Q: The target is a YlxR domain-containing protein from Helicobacter, possibly just one domain of it: MSKVTRYYATKSVRMCVACRQRDLQKNLIRFKVLESALQLYDGSGRSFYVCYMCLPQRKTQQIIKRIVKKAENLQEQIEEIAQICQK

The starting binder is a nanobody of 121 residues: EVQLVESGGGLVQPGGSLTLSCAASGSISSLYVVAWYRQAPGKKRELVAGILKNGFTGYMDSVKGRFTISRDNAKNSVYLQMNSLRAEDTAVYYCTAWKRVVVFSDDDVYWGQGTLVTVSS

Where do the two meet?

A: The site is largely helical. The binder's CDR1 and CDR2 gather around target Y52, M53 and Q86, while CDR3 reaches target L55, P56, Q61, Q75, E79 and A82. The framework also touches M53 and the target's strand residue Q21. Numbering is sequential along each chain, with no antibody scheme. Every structure and binding effect here is a computer prediction, not a measurement.

Q: What does Y32W do in the binder's CDR1?

A: It is predicted to weaken binding. Binder Y32 hydrogen-bonds to the backbone of target Y52 and rests against target P56 and Q86. With tryptophan, the binder has no reliable placement. The larger ring, which lacks the hydroxyl, may not reproduce that fit.

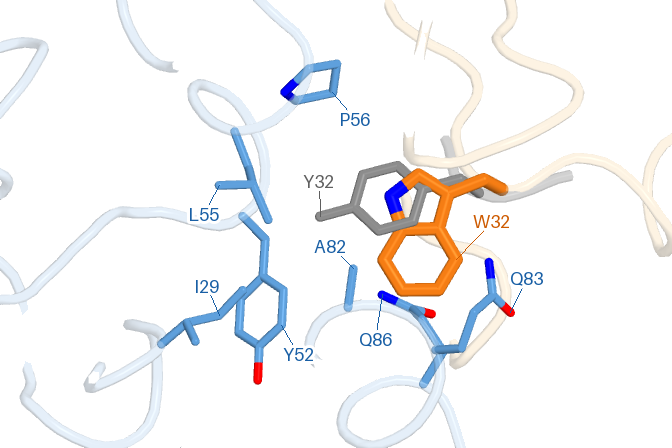
Y32W laid onto the earlier design's pose, with the old side chain gray, the new one orange and target residues, including Y52, P56 and Q86, blue. Only one of the repeated predictions is pictured each time, with dashes for its possible hydrogen bonds; some don't hold up in repeat predictions, and the text doesn't count them.

Q: And R100N, in CDR3?

A: This variant scores below the start. Arginine lies against target E79, where its positive charge plausibly complements the acid. Asparagine is shorter and neutral, and no dependable complex emerges with it.

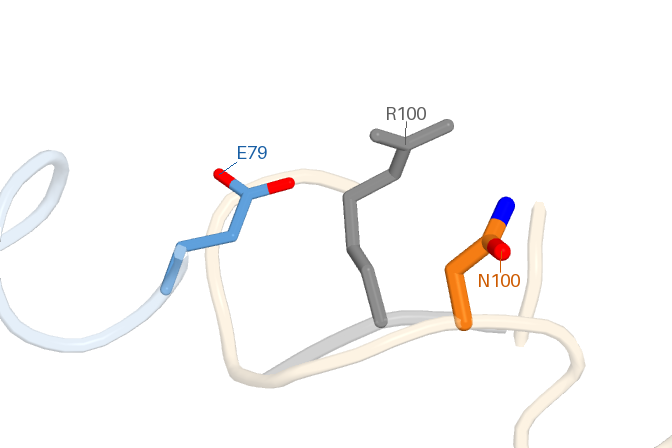
R100N beside target E79.

Q: What about its neighbour, with V101Y?

A: That is a predicted loss. Valine contacts target L55 and A82, and its backbone hydrogen-bonds to target Q61 and E79. Tyrosine leaves the docking uncertain, perhaps because its ring needs too much room where the backbone approaches the target so closely.

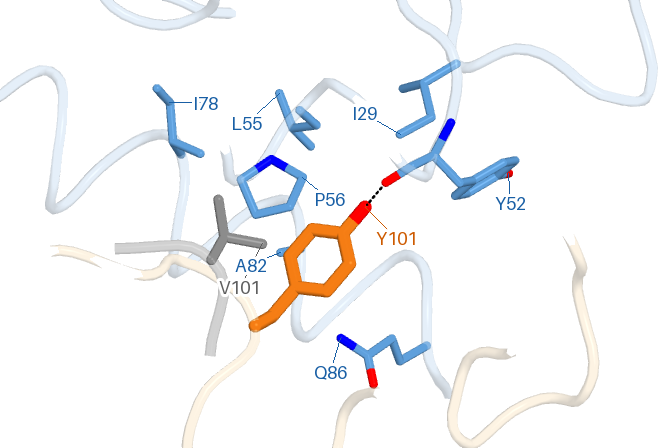
V101Y with target L55, I78 and A82 among the surrounding residues.

Q: How does G50N fare in CDR2?

A: It makes a poorer predicted binder. Glycine only grazes target M53, and the asparagine variant cannot be placed with confidence. A polar amide may be an unsuitable neighbour for the nonpolar methionine.

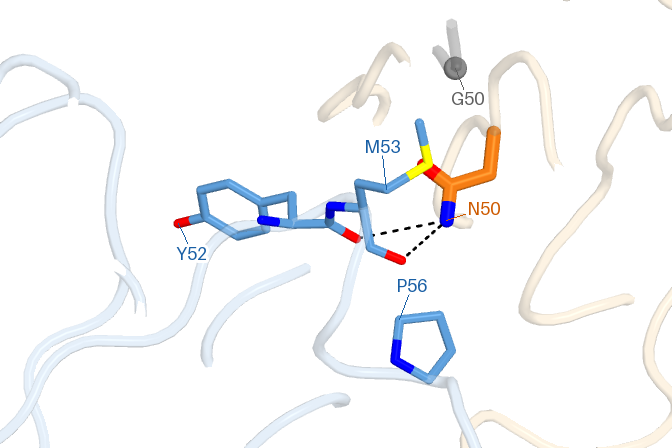
G50N near target Y52, M53 and P56.

Q: Back in CDR3, what comes of R100L?

A: The modelled interface deteriorates. Arginine's contact with target E79 gives way to an unresolved arrangement. Leucine offers hydrocarbon surface but no charge, so nonpolar bulk alone seems not to replace arginine.

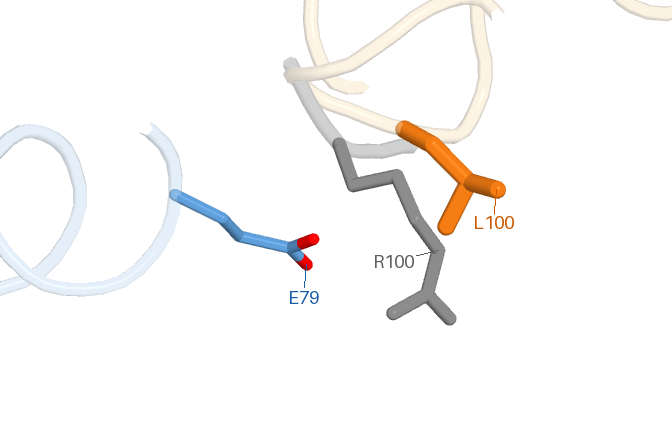
R100L shown with target E79.

Q: What happens with L52N in CDR2?

A: Binding is predicted to weaken. Binder L52 sits against target Y52, M53 and Q86, whereas asparagine yields no trustworthy pose. It is similar in size but polar, and partly burying its amide beside a ring and a methionine could be costly.

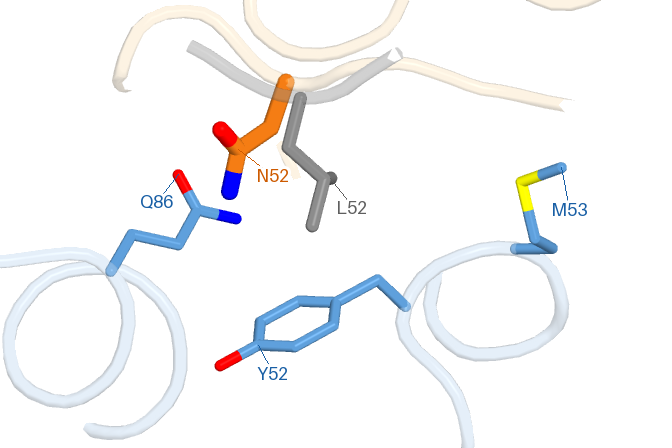
Binder edit L52N among target Y52, M53 and Q86.

Q: How does R100G compare with the running best?

A: It scores below the running best, which is still the start. Glycine removes the side chain that meets target E79, and the binder's position becomes doubtful. Added flexibility in CDR3 may compound the missing contact.

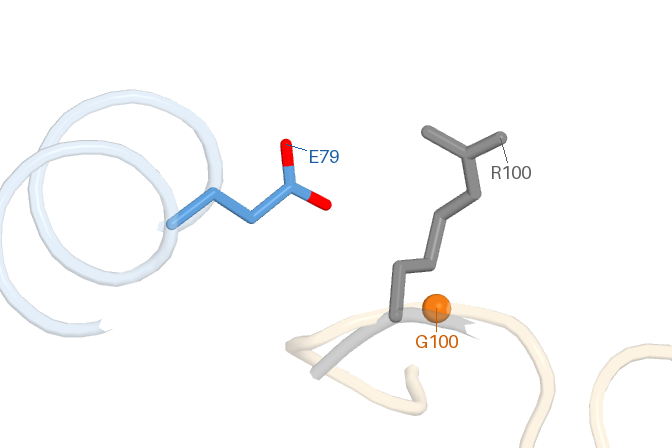
R100G and target E79.

Q: What does K53T do in CDR2?

A: The result is a predicted loss. Binder K53 hydrogen-bonds to target Q86 through its backbone, and with threonine no convincing complex forms. Threonine could make the same bond in principle, so the contact does not explain the outcome.

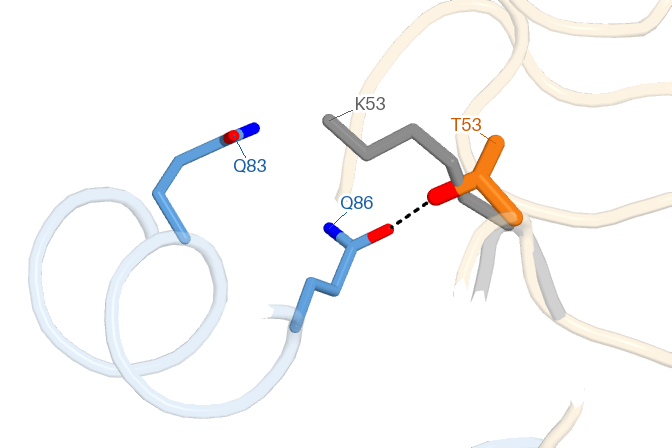
K53T near target Q83 and Q86.

Q: And G50L, in the same loop?

A: Predicted binding is about unchanged, and the start remains the running best. Leucine turns glycine's glancing touch on target M53 into real packing, but binder D61 loses target Q21 and binder V102 loses target Q75. These changes may cancel out. Since leucine is tolerated, asparagine's trouble here looks more like polarity than size.

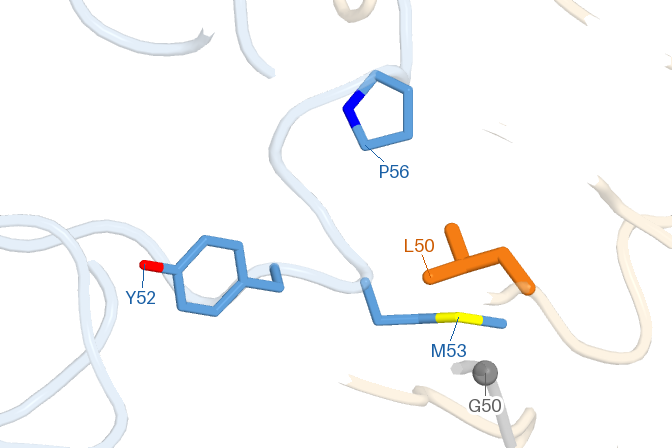
G50L alongside target Y52, M53 and P56.

Q: What is the effect of K53S?

A: It gives a poorer predicted binder. The pose is too uncertain to say whether the backbone bond to target Q86 survives. Both serine and threonine fall short, so lysine's length, charge or influence on loop shape may matter.

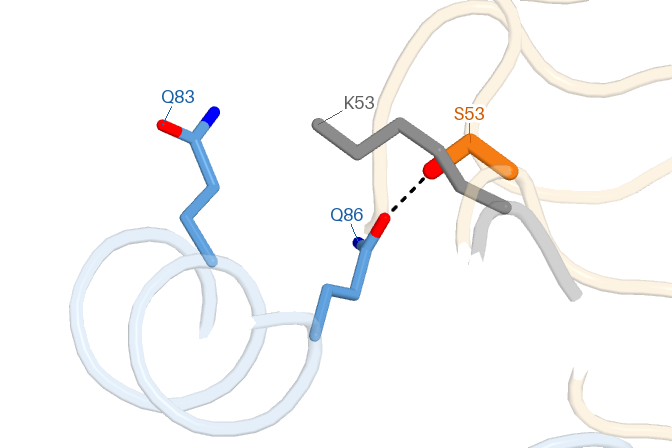
K53S with target Q83 and Q86.

Q: Returning to CDR1, what about Y32G?

A: The modelled interface deteriorates. Glycine has neither a ring to lay against target P56 and Q86 nor a side chain to bond with the backbone of target Y52, and the binder finds no clear seat.

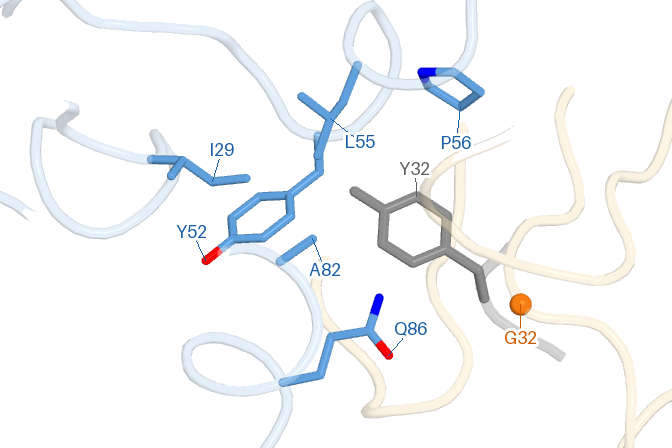
Y32G with nearby target residues, including Y52, P56 and Q86.

Q: And Y32I at that position?

A: It too scores below the start. Tyrosine's contacts with target Y52, P56 and Q86 have no reliable counterpart in this variant. Isoleucine is hydrophobic but branched and without a hydroxyl, which suggests that the position needs more than a greasy side chain.

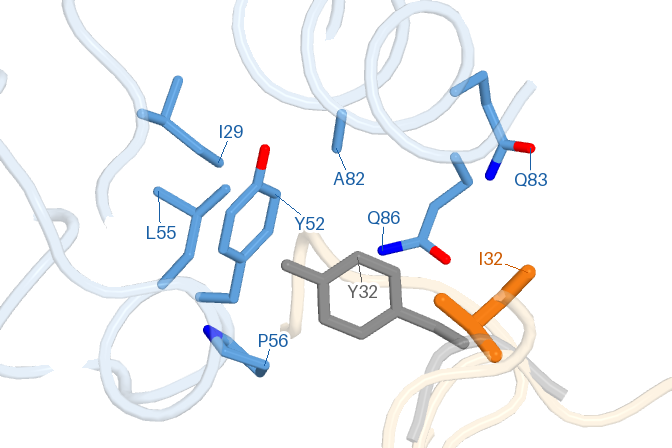
Y32I laid onto the earlier design's pose, near target Y52, P56 and Q86.

Q: What does V101A do in CDR3?

A: It is predicted to strengthen binding and becomes the running best. Alanine keeps the contact with target L55 and the backbone bond to target E79, while giving up target A82 and Q61. Elsewhere, binder F104 comes to rest on E79, and binder L52 leaves target Q86. Given the loss with tyrosine, a small side chain here may let CDR3 settle more comfortably against the helices.

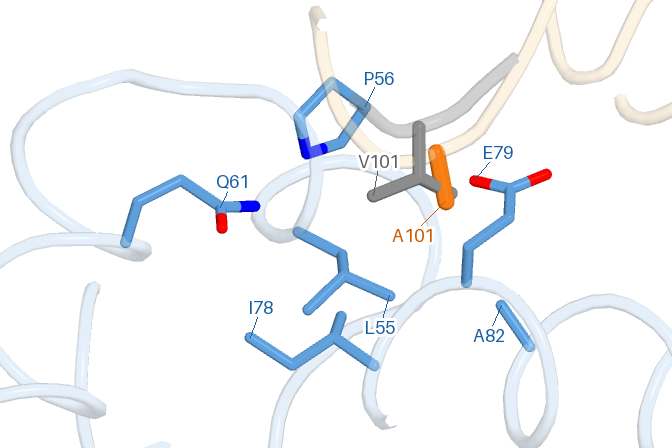
V101A among target L55, Q61, E79 and A82.

Q: With V101A carried forward, how does Y32R fare?

A: It is a predicted loss against the running best. Tyrosine's fit by target Y52 and P56 is replaced by an ill-defined complex. Arginine can donate hydrogen bonds, but its flexible, charged chain appears no better a substitute for the phenol ring than tryptophan, glycine or isoleucine.

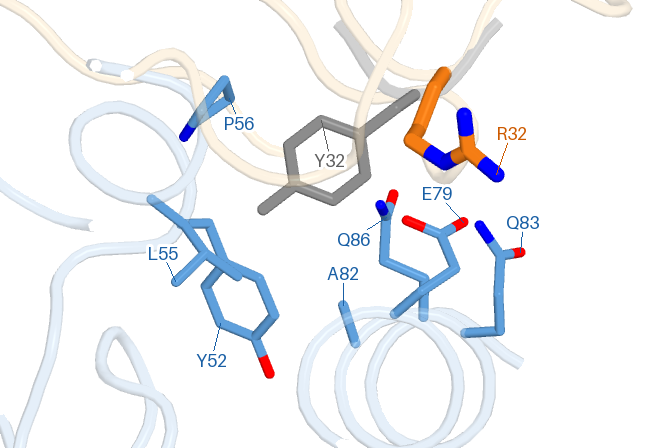
Y32R laid onto the earlier design's pose, with target Y52, P56, E79 and Q86.

Q: What about Y59L, at the end of CDR2?

A: This variant scores above the running best, so the design now carries V101A+Y59L. Tyrosine and leucine both only brush target Q21, and the contacts leave the gain unexplained.

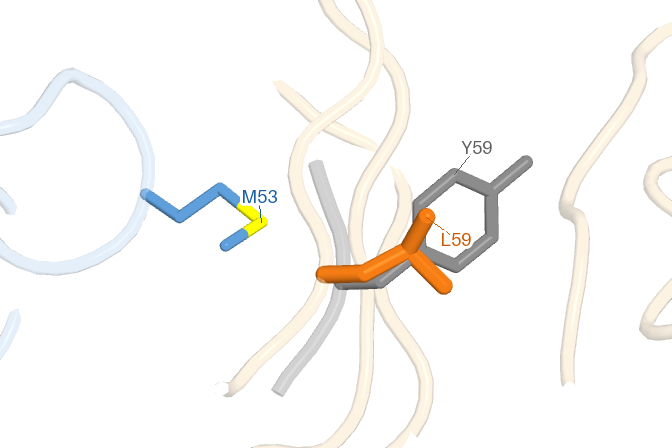
Y59L shown with target M53.

Q: On that background, what does L52Y do?

A: It is predicted to weaken binding sharply. In the running best, binder L52 leans on target Y52, but with a tyrosine in its place the binder has no credible pose. The larger, rigid ring probably crowds this part of the interface.

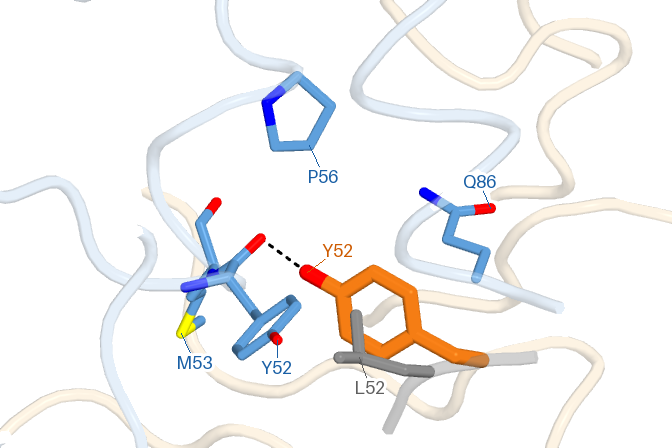
Binder edit L52Y near target Y52, M53, P56 and Q86.

Q: And V102S, in CDR3?

A: That makes a poorer predicted binder. Valine nestles against target Q75, I78 and E79. Serine keeps the first two contacts and the backbone bond to E79, and adds a hydrogen bond to the backbone of Q75. However, neither it nor binder F104 packs against E79, and binder K53 loses its backbone bond to target Q86. The new polar bond apparently does not repay those losses.

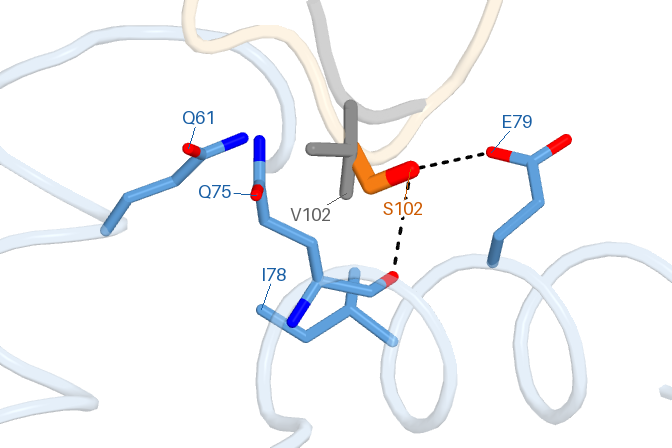
V102S with target Q61, Q75, I78 and E79.

Q: What happens with L52G in CDR2?

A: The modelled interface improves, and the edit is kept. Glycine only skims target Y52 and K87, where leucine lies firmly on Y52. Binder N54 now meets K87, with a hydrogen bond between their backbones, and binder F56 reaches target N27. In exchange, binder Y32 loses its contact with target Q86, binder K53 its backbone bond to Q86, and binder Y37 a hydrogen bond to target Q57. Glycine may give CDR2 room or freedom to rearrange that asparagine and tyrosine cannot.

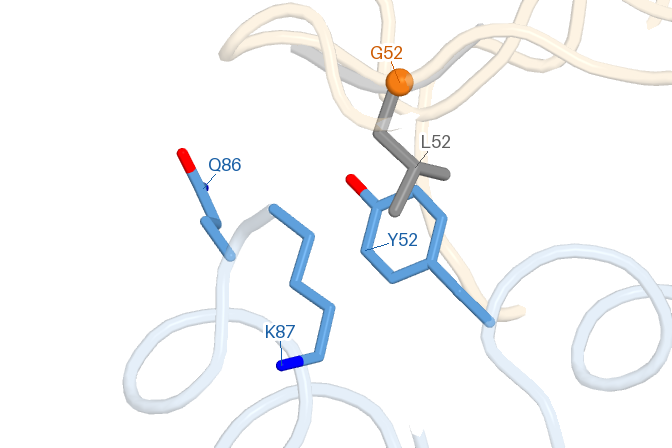
Binder edit L52G beside target Y52, Q86 and K87.

Q: Which design is best overall?

A: L52G+Y59L+V101A is a far better predicted binder than the start, although confidence in its modelled interface is only moderate. Its sequence is: EVQLVESGGGLVQPGGSLTLSCAASGSISSLYVVAWYRQAPGKKRELVAGIGKNGFTGLMDSVKGRFTISRDNAKNSVYLQMNSLRAEDTAVYYCTAWKRAVVFSDDDVYWGQGTLVTVSS

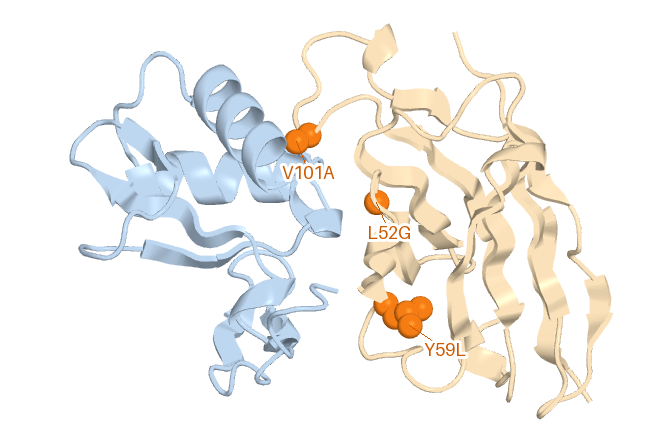
The whole final complex, with the target pale blue, the binder pale orange and the side chains that differ from the start as orange spheres.

Q: What does this target want from a binder?

A: The predictions favor tyrosine at binder position 32, where it packs against target Y52 and P56 and hydrogen-bonds with Y52. Binder W98 and L47 cover target P56 and M53, though no variant tests them.

In CDR3, they favor a long, positive arginine at 100 beside target E79, a small alanine at 101 against target L55, and a nonpolar valine at 102 against target Q75 and I78. The backbones of 101 and 102 both bond to E79, and binder F104 lies along the same helix.

In CDR2, glycine is preferred at 52, at least alongside the other two edits, with binder N54 and F56 bonding to the backbone of target K87. Lysine is preferred at 53, where it bonds to target Q86 in the final model. Leucine is favored over tyrosine at 59 for unclear reasons, and joins binder M60 and D61 around target Q21. Binder position 50 accepts glycine or leucine.

The predictions argue against replacing binder Y32 or R100, and against tyrosine at 52 or 101, asparagine at 50 or 52, serine or threonine at 53, and serine at 102. They also caution against judging an edit by its own contacts, since at 52 and 101 the favored residue touches less of the target while its neighbours gain contacts.